Edits to a minibinder against a DUF2384 domain-containing protein

The target is a DUF2384 domain-containing protein from a Myxococcales bacterium.

Target sequence: MATASAADLYHETYRLLGGVKTLKTRRRTPDAWVSLIRRGFRPSTLTAIADNTGVPVKSLLELISLPERTWARKSKKDEALSLPQSDRLYRIARAVARATEVFERRETAVDWLRTPNRALSGATPFAILDTEVGEEQVRTLLGRIEYGVYT

Starting binder sequence: SEEEERERIYEEMLRLAREAQRLNQRLYAKIMGKLQGDFADLPLEEQREILEEIRREVEEERRRARRRR

Predicted starting complex, target first:
Amino acid sequence: MATASAADLYHETYRLLGGVKTLKTRRRTPDAWVSLIRRGFRPSTLTAIADNTGVPVKSLLELISLPERTWARKSKKDEALSLPQSDRLYRIARAVARATEVFERRETAVDWLRTPNRALSGATPFAILDTEVGEEQVRTLLGRIEYGVYT
Amino acid sequence: SEEEERERIYEEMLRLAREAQRLNQRLYAKIMGKLQGDFADLPLEEQREILEEIRREVEEERRRARRRR
């Protein structure tokens, strides 16, 4: 059974990705996420997170390695994103949700995720979410900020 | 709209779970079990009924905690 904190994070991630309108399910449990990511998110999911976070569509495309021409075609045909692209988009949404918990303001959280960071050797937190190790680094840094290393 | 209400109910269930965690672990497990199961897929009227049941149970636990103090 997931903890209440984990369930809150799954729910906020679900909202950022557009909820039932884009994901076509009301379920946001771990098994539901595995299934959604494996099937591939619909193109509207990327538009939803852009709208909900203020991150430009072009920036999201770069972060998930989706060329603009491929995006245009997939959007026109409502063709699913690949599994790796869907997984990266999920990680981006989850990072925004978690950072918003820490900073208590979505705009501040997104700005932090978009800003080069010395603790990440000059990479932005968003840029290193393409690997599990990078995501772990972001998670650790947010934990340190939350528990008082920021003063 | 119905979907907006469903989302508000889900959020309230999460809030009640966090409160129950501080009050009564059996109640906490009950709420989390529903969220992990089929709650989100239930008809809206059933979601409303379950929410009201949980609200009453959490309130009773609040009252018990106040009486013990």

All structures and effects on binding are computed, not measured, and reflect how a structure prediction model judges the interface.

With Arg6→Phe + Ala40→Gly, predicted affinity falls sharply. In the starting design, binder Arg6 (first helix) and Ala40 (second helix) both lie against target Arg26, the former despite its like charge. The mutant has no reliable pose, so the loss cannot be traced to either edit. The starting design remains the parent.

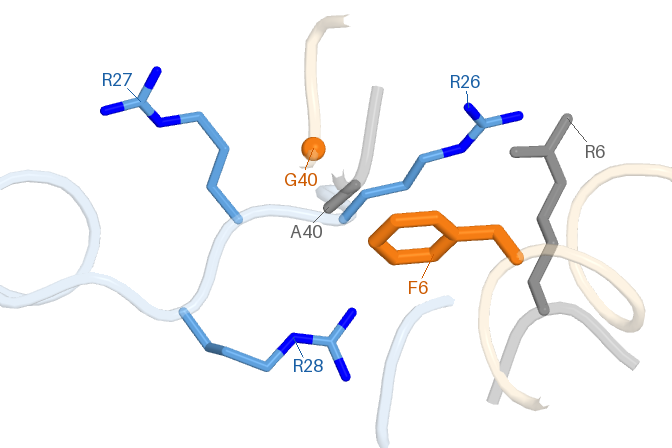
Arg6→Phe + Ala40→Gly near target Arg26, Arg27 and Arg28, with old side chains in gray, new ones in orange and target residues in blue. Here and below, any dashes link polar atoms that lie close in one sampled model; the text follows the consensus of the predictions, so the two can differ.

Arg6→Phe + Leu14→Asp is predicted to be very harmful. Binder Leu14, in the first helix, packs against target Ala7 and His11, and an aspartate would put negative charge on that patch, near target Asp8. No pose is dependable, however, and the repeated Arg6 edit could account for the loss. The parent stays.

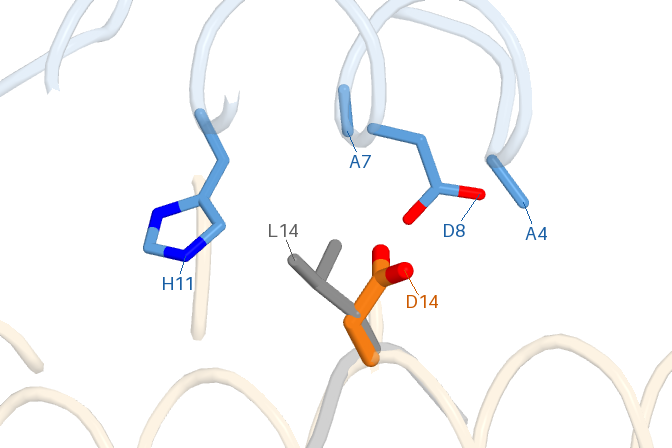
Leu14→Asp, laid onto the parent's pose, with target Ala4, Ala7, Asp8 and His11.

Predicted affinity rises with Gln21→Glu + Ala29→Glu. Binder position 21, in the first helix, only grazes target Ala4 before and after, and position 29, in the second, makes no lasting contact. The contacts do not explain the gain, though added negative charge may suit the target's nearby amino terminus. This mutant becomes the parent.

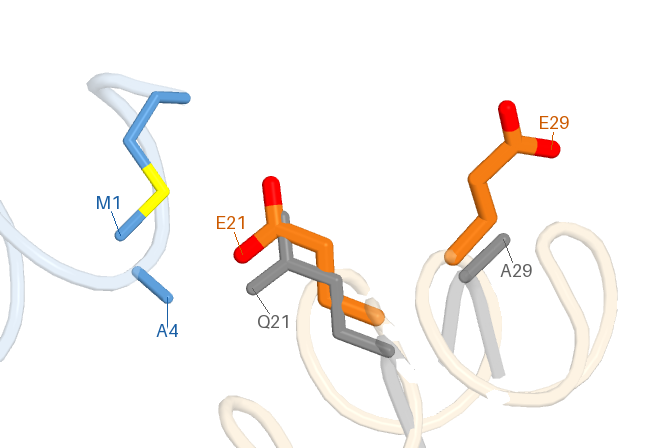
Gln21→Glu + Ala29→Glu with target Met1 and Ala4.

For Glu21→Met + Gln36→His, predicted affinity decreases. Binder Met21 gives up the light touch on target Ala4. In the second helix, His36 rests on target Met1 and Ala2, whereas the glutamine brushed Thr29. Binder Leu14 also loses a contact with target Asp8. Either edit may be responsible, and neither is kept.

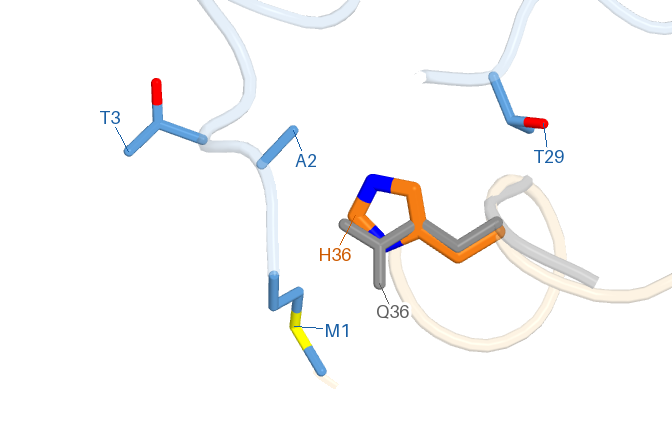
Gln36→His with target Met1, Ala2, Thr3 and Thr29.

Tyr10→Phe + Tyr28→Leu is predicted to be harmless, with no clear gain. In the first helix, binder Phe10 packs on target His11 and Arg28 as the tyrosine did, suggesting that the hydroxyl is dispensable. In the second, Leu28 makes no stable contact, whereas the starting tyrosine hydrogen-bonds to the backbone of target Ala4. Binder Met32 shifts from target Ala4 to Ala7. The parent is retained.

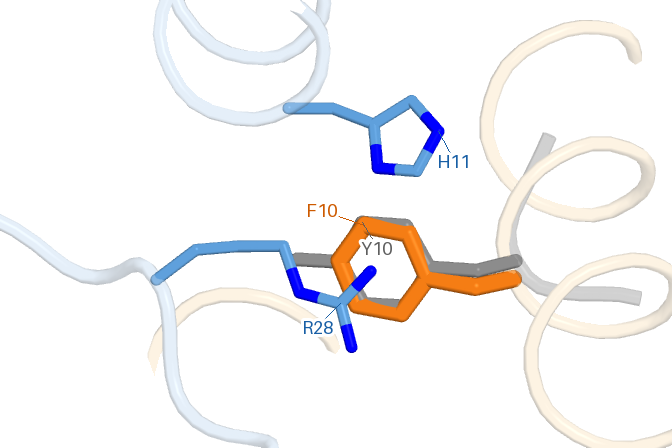
Tyr10→Phe with target His11 and Arg28.

Arg6→Asn + Glu21→Arg makes predicted affinity fall steeply, and the binder cannot be placed with confidence. Asparagine may be too short to lie along target Arg26 as binder Arg6 does, while Arg21 reverses the charge beside target Ala4. The two effects cannot be separated, and both edits are dropped.

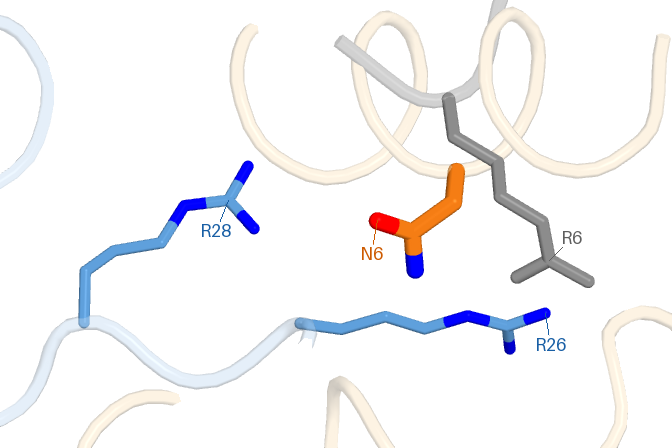
Arg6→Asn with target Arg26 and Arg28.

Arg26→Pro + Gln36→Met is predicted to be helpful. Binder position 26, in the second helix, stays clear of the target with either side chain. Met36 packs on target Ala7, where the glutamine only skimmed Thr29. A flexible, nonpolar side chain meeting an alanine is a plausible source of the gain, although the proline could contribute by shaping the backbone. Both edits pass into the new parent.

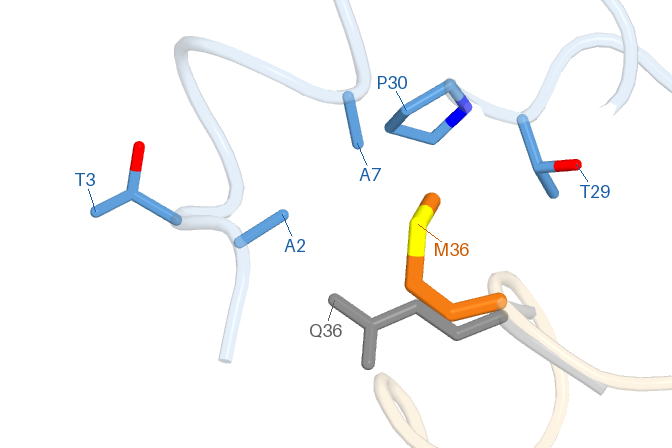
Gln36→Met with target Ala2, Thr3, Ala7, Thr29 and Pro30.

Predicted affinity increases with Tyr28→Phe + Arg66→Ala. Binder Tyr28 has no persistent contact in this parent, whereas Phe28 packs on target Thr3 and Ala4. Binder Arg18 also gains contact with target Ala4, and Met32 with Ala2, while Leu14 leaves Asp8. Position 66, in the third helix, is off the interface throughout. Removing the hydroxyl probably lets the ring settle against the target, though that edit is not tested alone. The mutant takes over as parent.

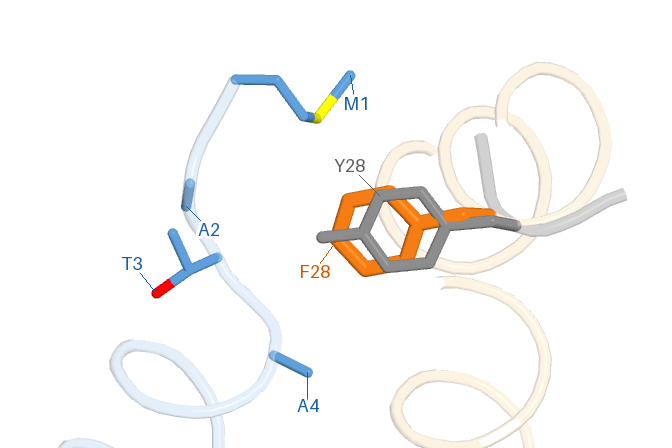
Tyr28→Phe with target Met1, Ala2, Thr3 and Ala4.

Glu3→Tyr + Glu7→Tyr is predicted to be strongly harmful. In the parent's first helix, Glu3 packs on target Val20 and forms a salt bridge with Arg26, while Glu7 pairs with target Arg28. Neutral tyrosines cannot supply these ion pairs, which may be why no credible pose emerges. The glutamates stay.

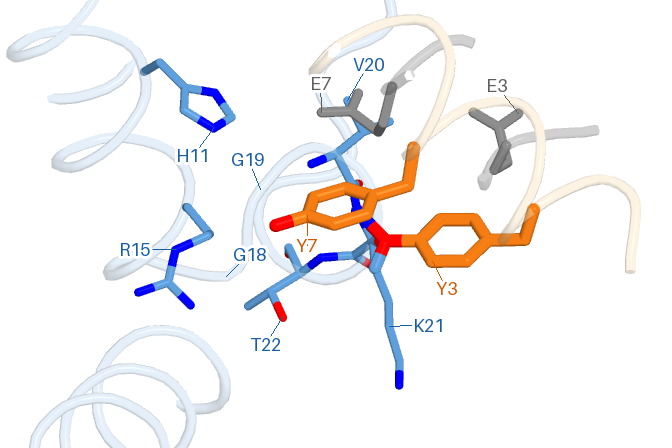
Glu3→Tyr + Glu7→Tyr with target His11, Arg15, Gly18, Gly19, Val20, Lys21 and Thr22.

With Arg6→Gln + Tyr10→Glu, predicted affinity decreases greatly and the pose is uncertain. The mutant replaces the binder arginine lying on target Arg26 and removes the ring that meets target His11 and Arg28. A glutamate could in principle pair with Arg28, but it offers no comparable flat surface. Either change could explain the loss, and the parent stands.

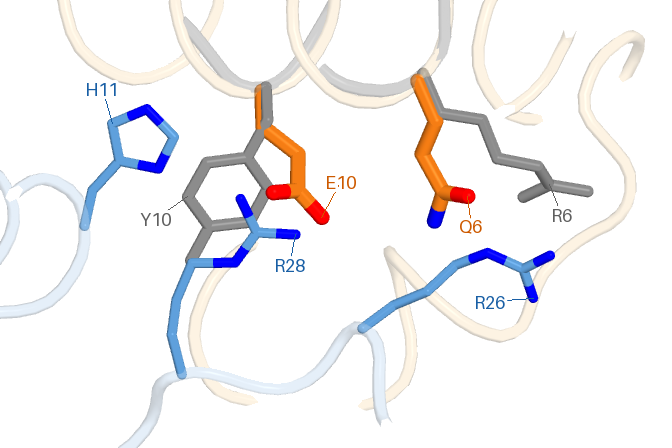
Arg6→Gln + Tyr10→Glu, laid onto the parent's pose, with target His11, Arg26 and Arg28.

Predicted affinity falls far with Phe28→Leu + Ala40→Arg, again without a trustworthy pose. Binder position 28 loses the ring that packs on target Thr3 and Ala4, and position 40 gains a long, positive side chain beside target Arg26. Leu28 was tolerated in an earlier mutant, which casts more suspicion on Arg40, although that parent differed. Neither edit is adopted.

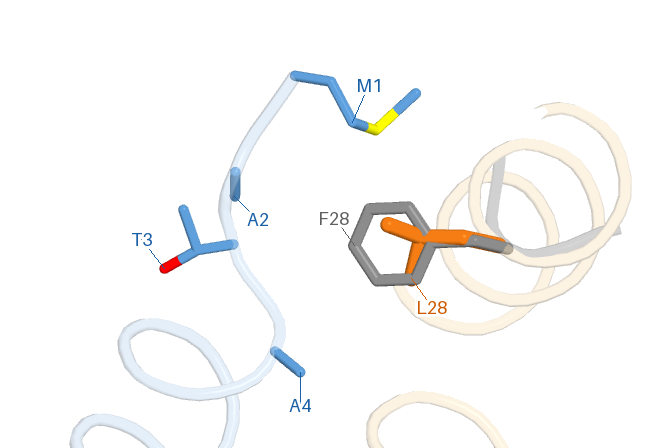
Phe28→Leu, laid onto the parent's pose, with target Met1, Ala2, Thr3 and Ala4.

Glu11→Asp + Ala40→Leu brings a large decrease in predicted affinity. In the first helix, binder Asp11 keeps the hydrogen bond to target His11 and the salt bridge with Arg15, but no longer packs on the histidine. Leu40 still touches target Arg26. Binder Glu7 gains a salt bridge with target Arg15, yet Glu29, Met32 and Met36 lose contacts with target Met1, Ala2 and Ala7, respectively. The shorter acid or the bulkier leucine may displace the second helix. The parent is kept.

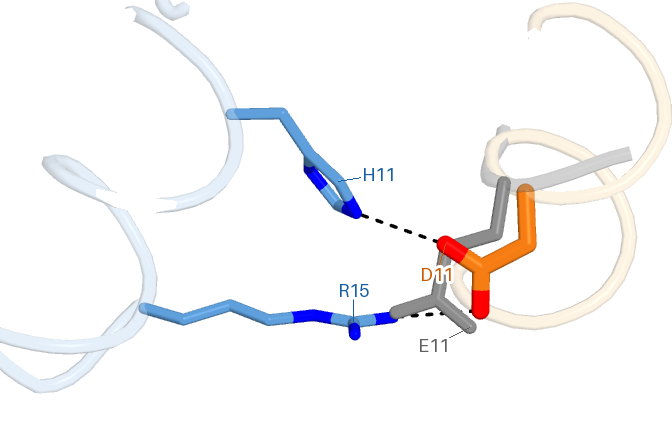
Glu11→Asp with target His11 and Arg15.

Under Arg18→Lys + Asp38→Asn, predicted affinity holds about level. Binder Lys18, in the first helix, reproduces the arginine's packing on target Ala4 and Asp8 and its salt bridge with Asp8, so either long, positive side chain seems adequate. In the second helix, Asn38 loses only a marginal contact with target Arg27. The parent carries on unchanged.

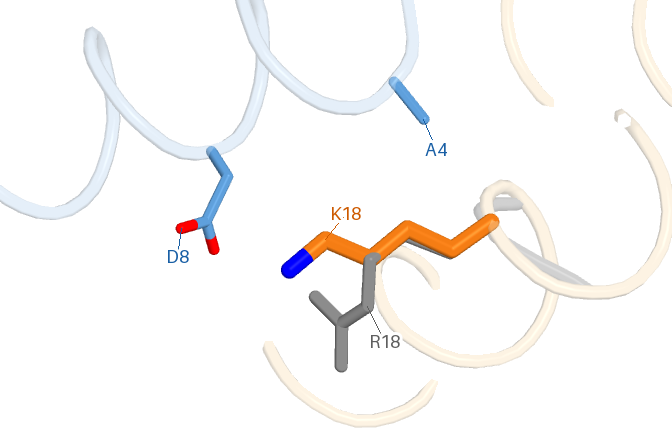
Arg18→Lys with target Ala4 and Asp8.

Leu14→Met + Asp41→Glu is predicted to be highly harmful. Binder Met14 keeps target His11 but trades Ala7 for the charged Asp8. In the second helix, Glu41 still packs on target Arg27 and adds a salt bridge to it, while the backbone of binder Gly37 loses its hydrogen bond to that residue. The new ion pair apparently does not make up for poorer fit at one or both sites. The edits are discarded.

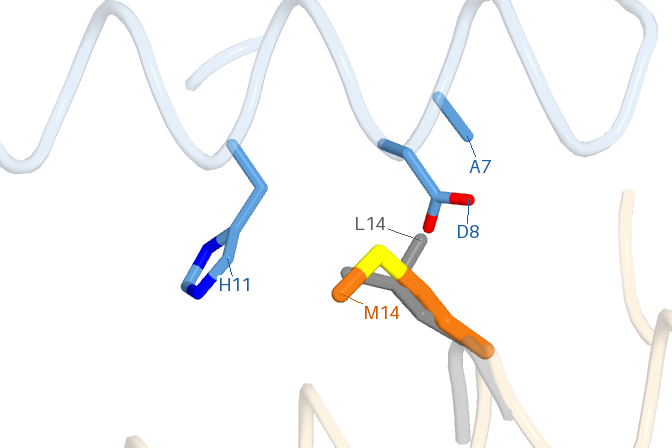
Leu14→Met with target Ala7, Asp8 and His11.

Asn24→Ser + Leu42→Met leaves predicted affinity essentially unchanged. Both positions lie in binder loops and make no regular contact with the target before or after, consistent with the neutral result. The parent is not replaced.

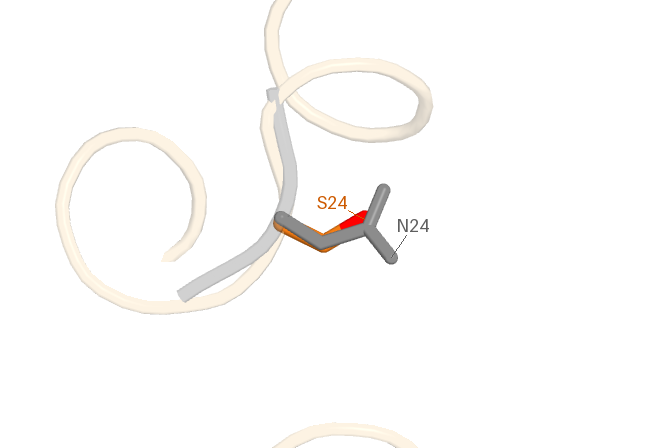
Asn24→Ser, with no target residue near enough to be drawn.

For Tyr10→Trp + Glu21→Asp, predicted affinity falls markedly. Binder Trp10 still packs on target His11 and Arg28. Glu21 hydrogen-bonds to the backbone of target Ala4 in this parent, and the shorter Asp21 loses that contact. Binder Met36 also leaves target Ala7, while Ala40 picks up Arg27. The lost hydrogen bond, a shift forced by the larger ring, or both may be the cause. Neither edit goes forward.

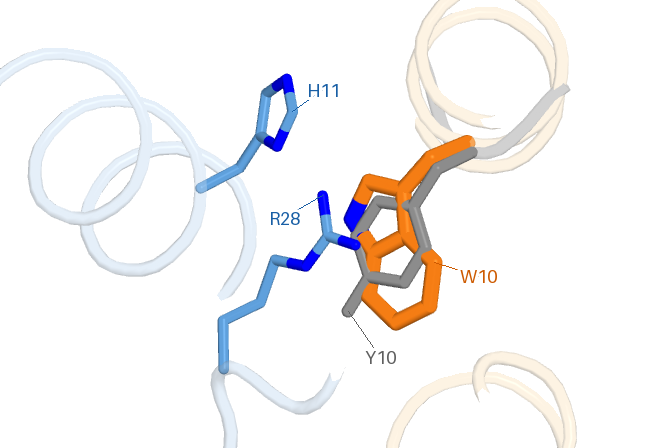
Tyr10→Trp with target His11 and Arg28.

Glu29→Val + Ala40→Tyr is predicted to do considerable harm. Binder Val29 packs on target Met1 as the glutamate did, but without its charge. Tyr40 spreads from target Arg26 across Arg27, Arg28 and Thr29, and binder Met36 gains contacts too. Meanwhile, binder Tyr10 loses target His11 and Met32 loses Met1. The bulky ring may gain its contacts by pushing established ones apart, though the valine is not ruled out. The parent remains.

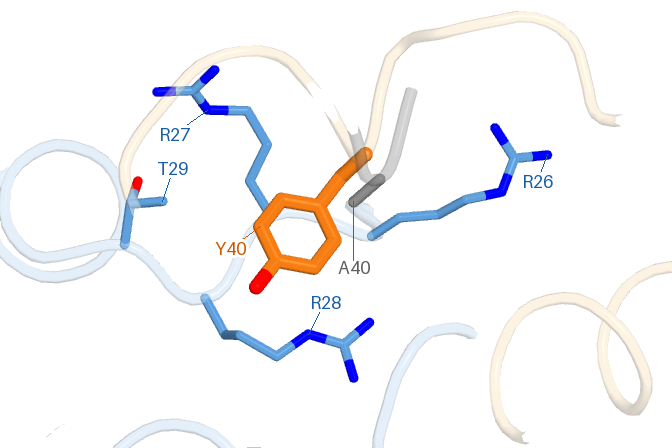
Ala40→Tyr with target Arg26, Arg27, Arg28 and Thr29.

With Arg6→Lys + Glu29→Met, predicted affinity decreases sharply. Binder Lys6 retains the like charge near target Arg26 but loses the packing, while Met29 still rests on target Met1. Arginine's flat guanidinium group can stack against another arginine, which might explain why lysine is no substitute. Loss of the charge at position 29 may also matter. These edits are not kept.

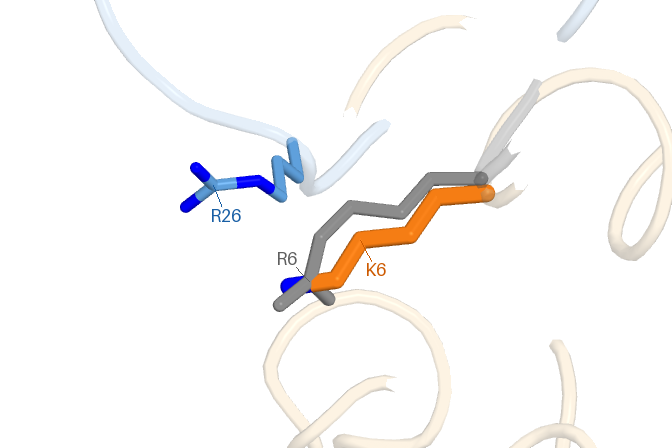
Arg6→Lys with target Arg26.

The best design overall carries Gln21→Glu + Arg26→Pro + Tyr28→Phe + Ala29→Glu + Gln36→Met + Arg66→Ala. Its predicted affinity is far above that of the starting design, and its interface is modelled with confidence.

Final binder sequence: SEEEERERIYEEMLRLAREAERLNQPLFEKIMGKLMGDFADLPLEEQREILEEIRREVEEERRRAARRR

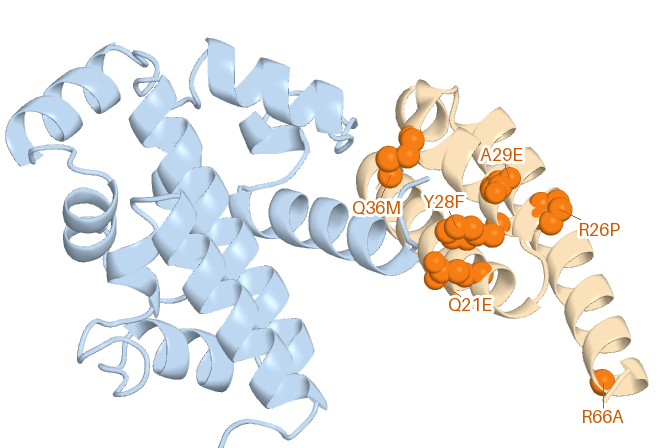
The whole final complex, with the target in pale blue, the binder in pale orange and side chains that differ from the start as orange spheres.

Because every mutant pairs its edits, the preferences at single positions are inferences. On the binder's first helix, the predictions favor glutamates at 3, 7 and 11, facing target Arg26, Arg28 and Arg15, respectively, and arginine at 6 against target Arg26. They favor tyrosine or phenylalanine at 10 and leucine at 14 around target His11, arginine or lysine at 18 for target Asp8, and glutamate at 21 to reach the backbone of target Ala4.

On the second helix, the predictions favor nonpolar packing against the target's amino-terminal stretch from Phe28, Met32 and Met36, with Glu29 beside target Met1. Where this helix meets target Arg26 and Arg27, they favor keeping the compact Gly37, Ala40 and Asp41. Replacing Arg6 or Ala40 always accompanies a large predicted loss and is best avoided, as are shortening the acids at 11 and 21, removing those at 3, 7 and 29, and enlarging the ring at 10. Extra bulk or a new salt bridge is not favored when it comes at the expense of existing contacts.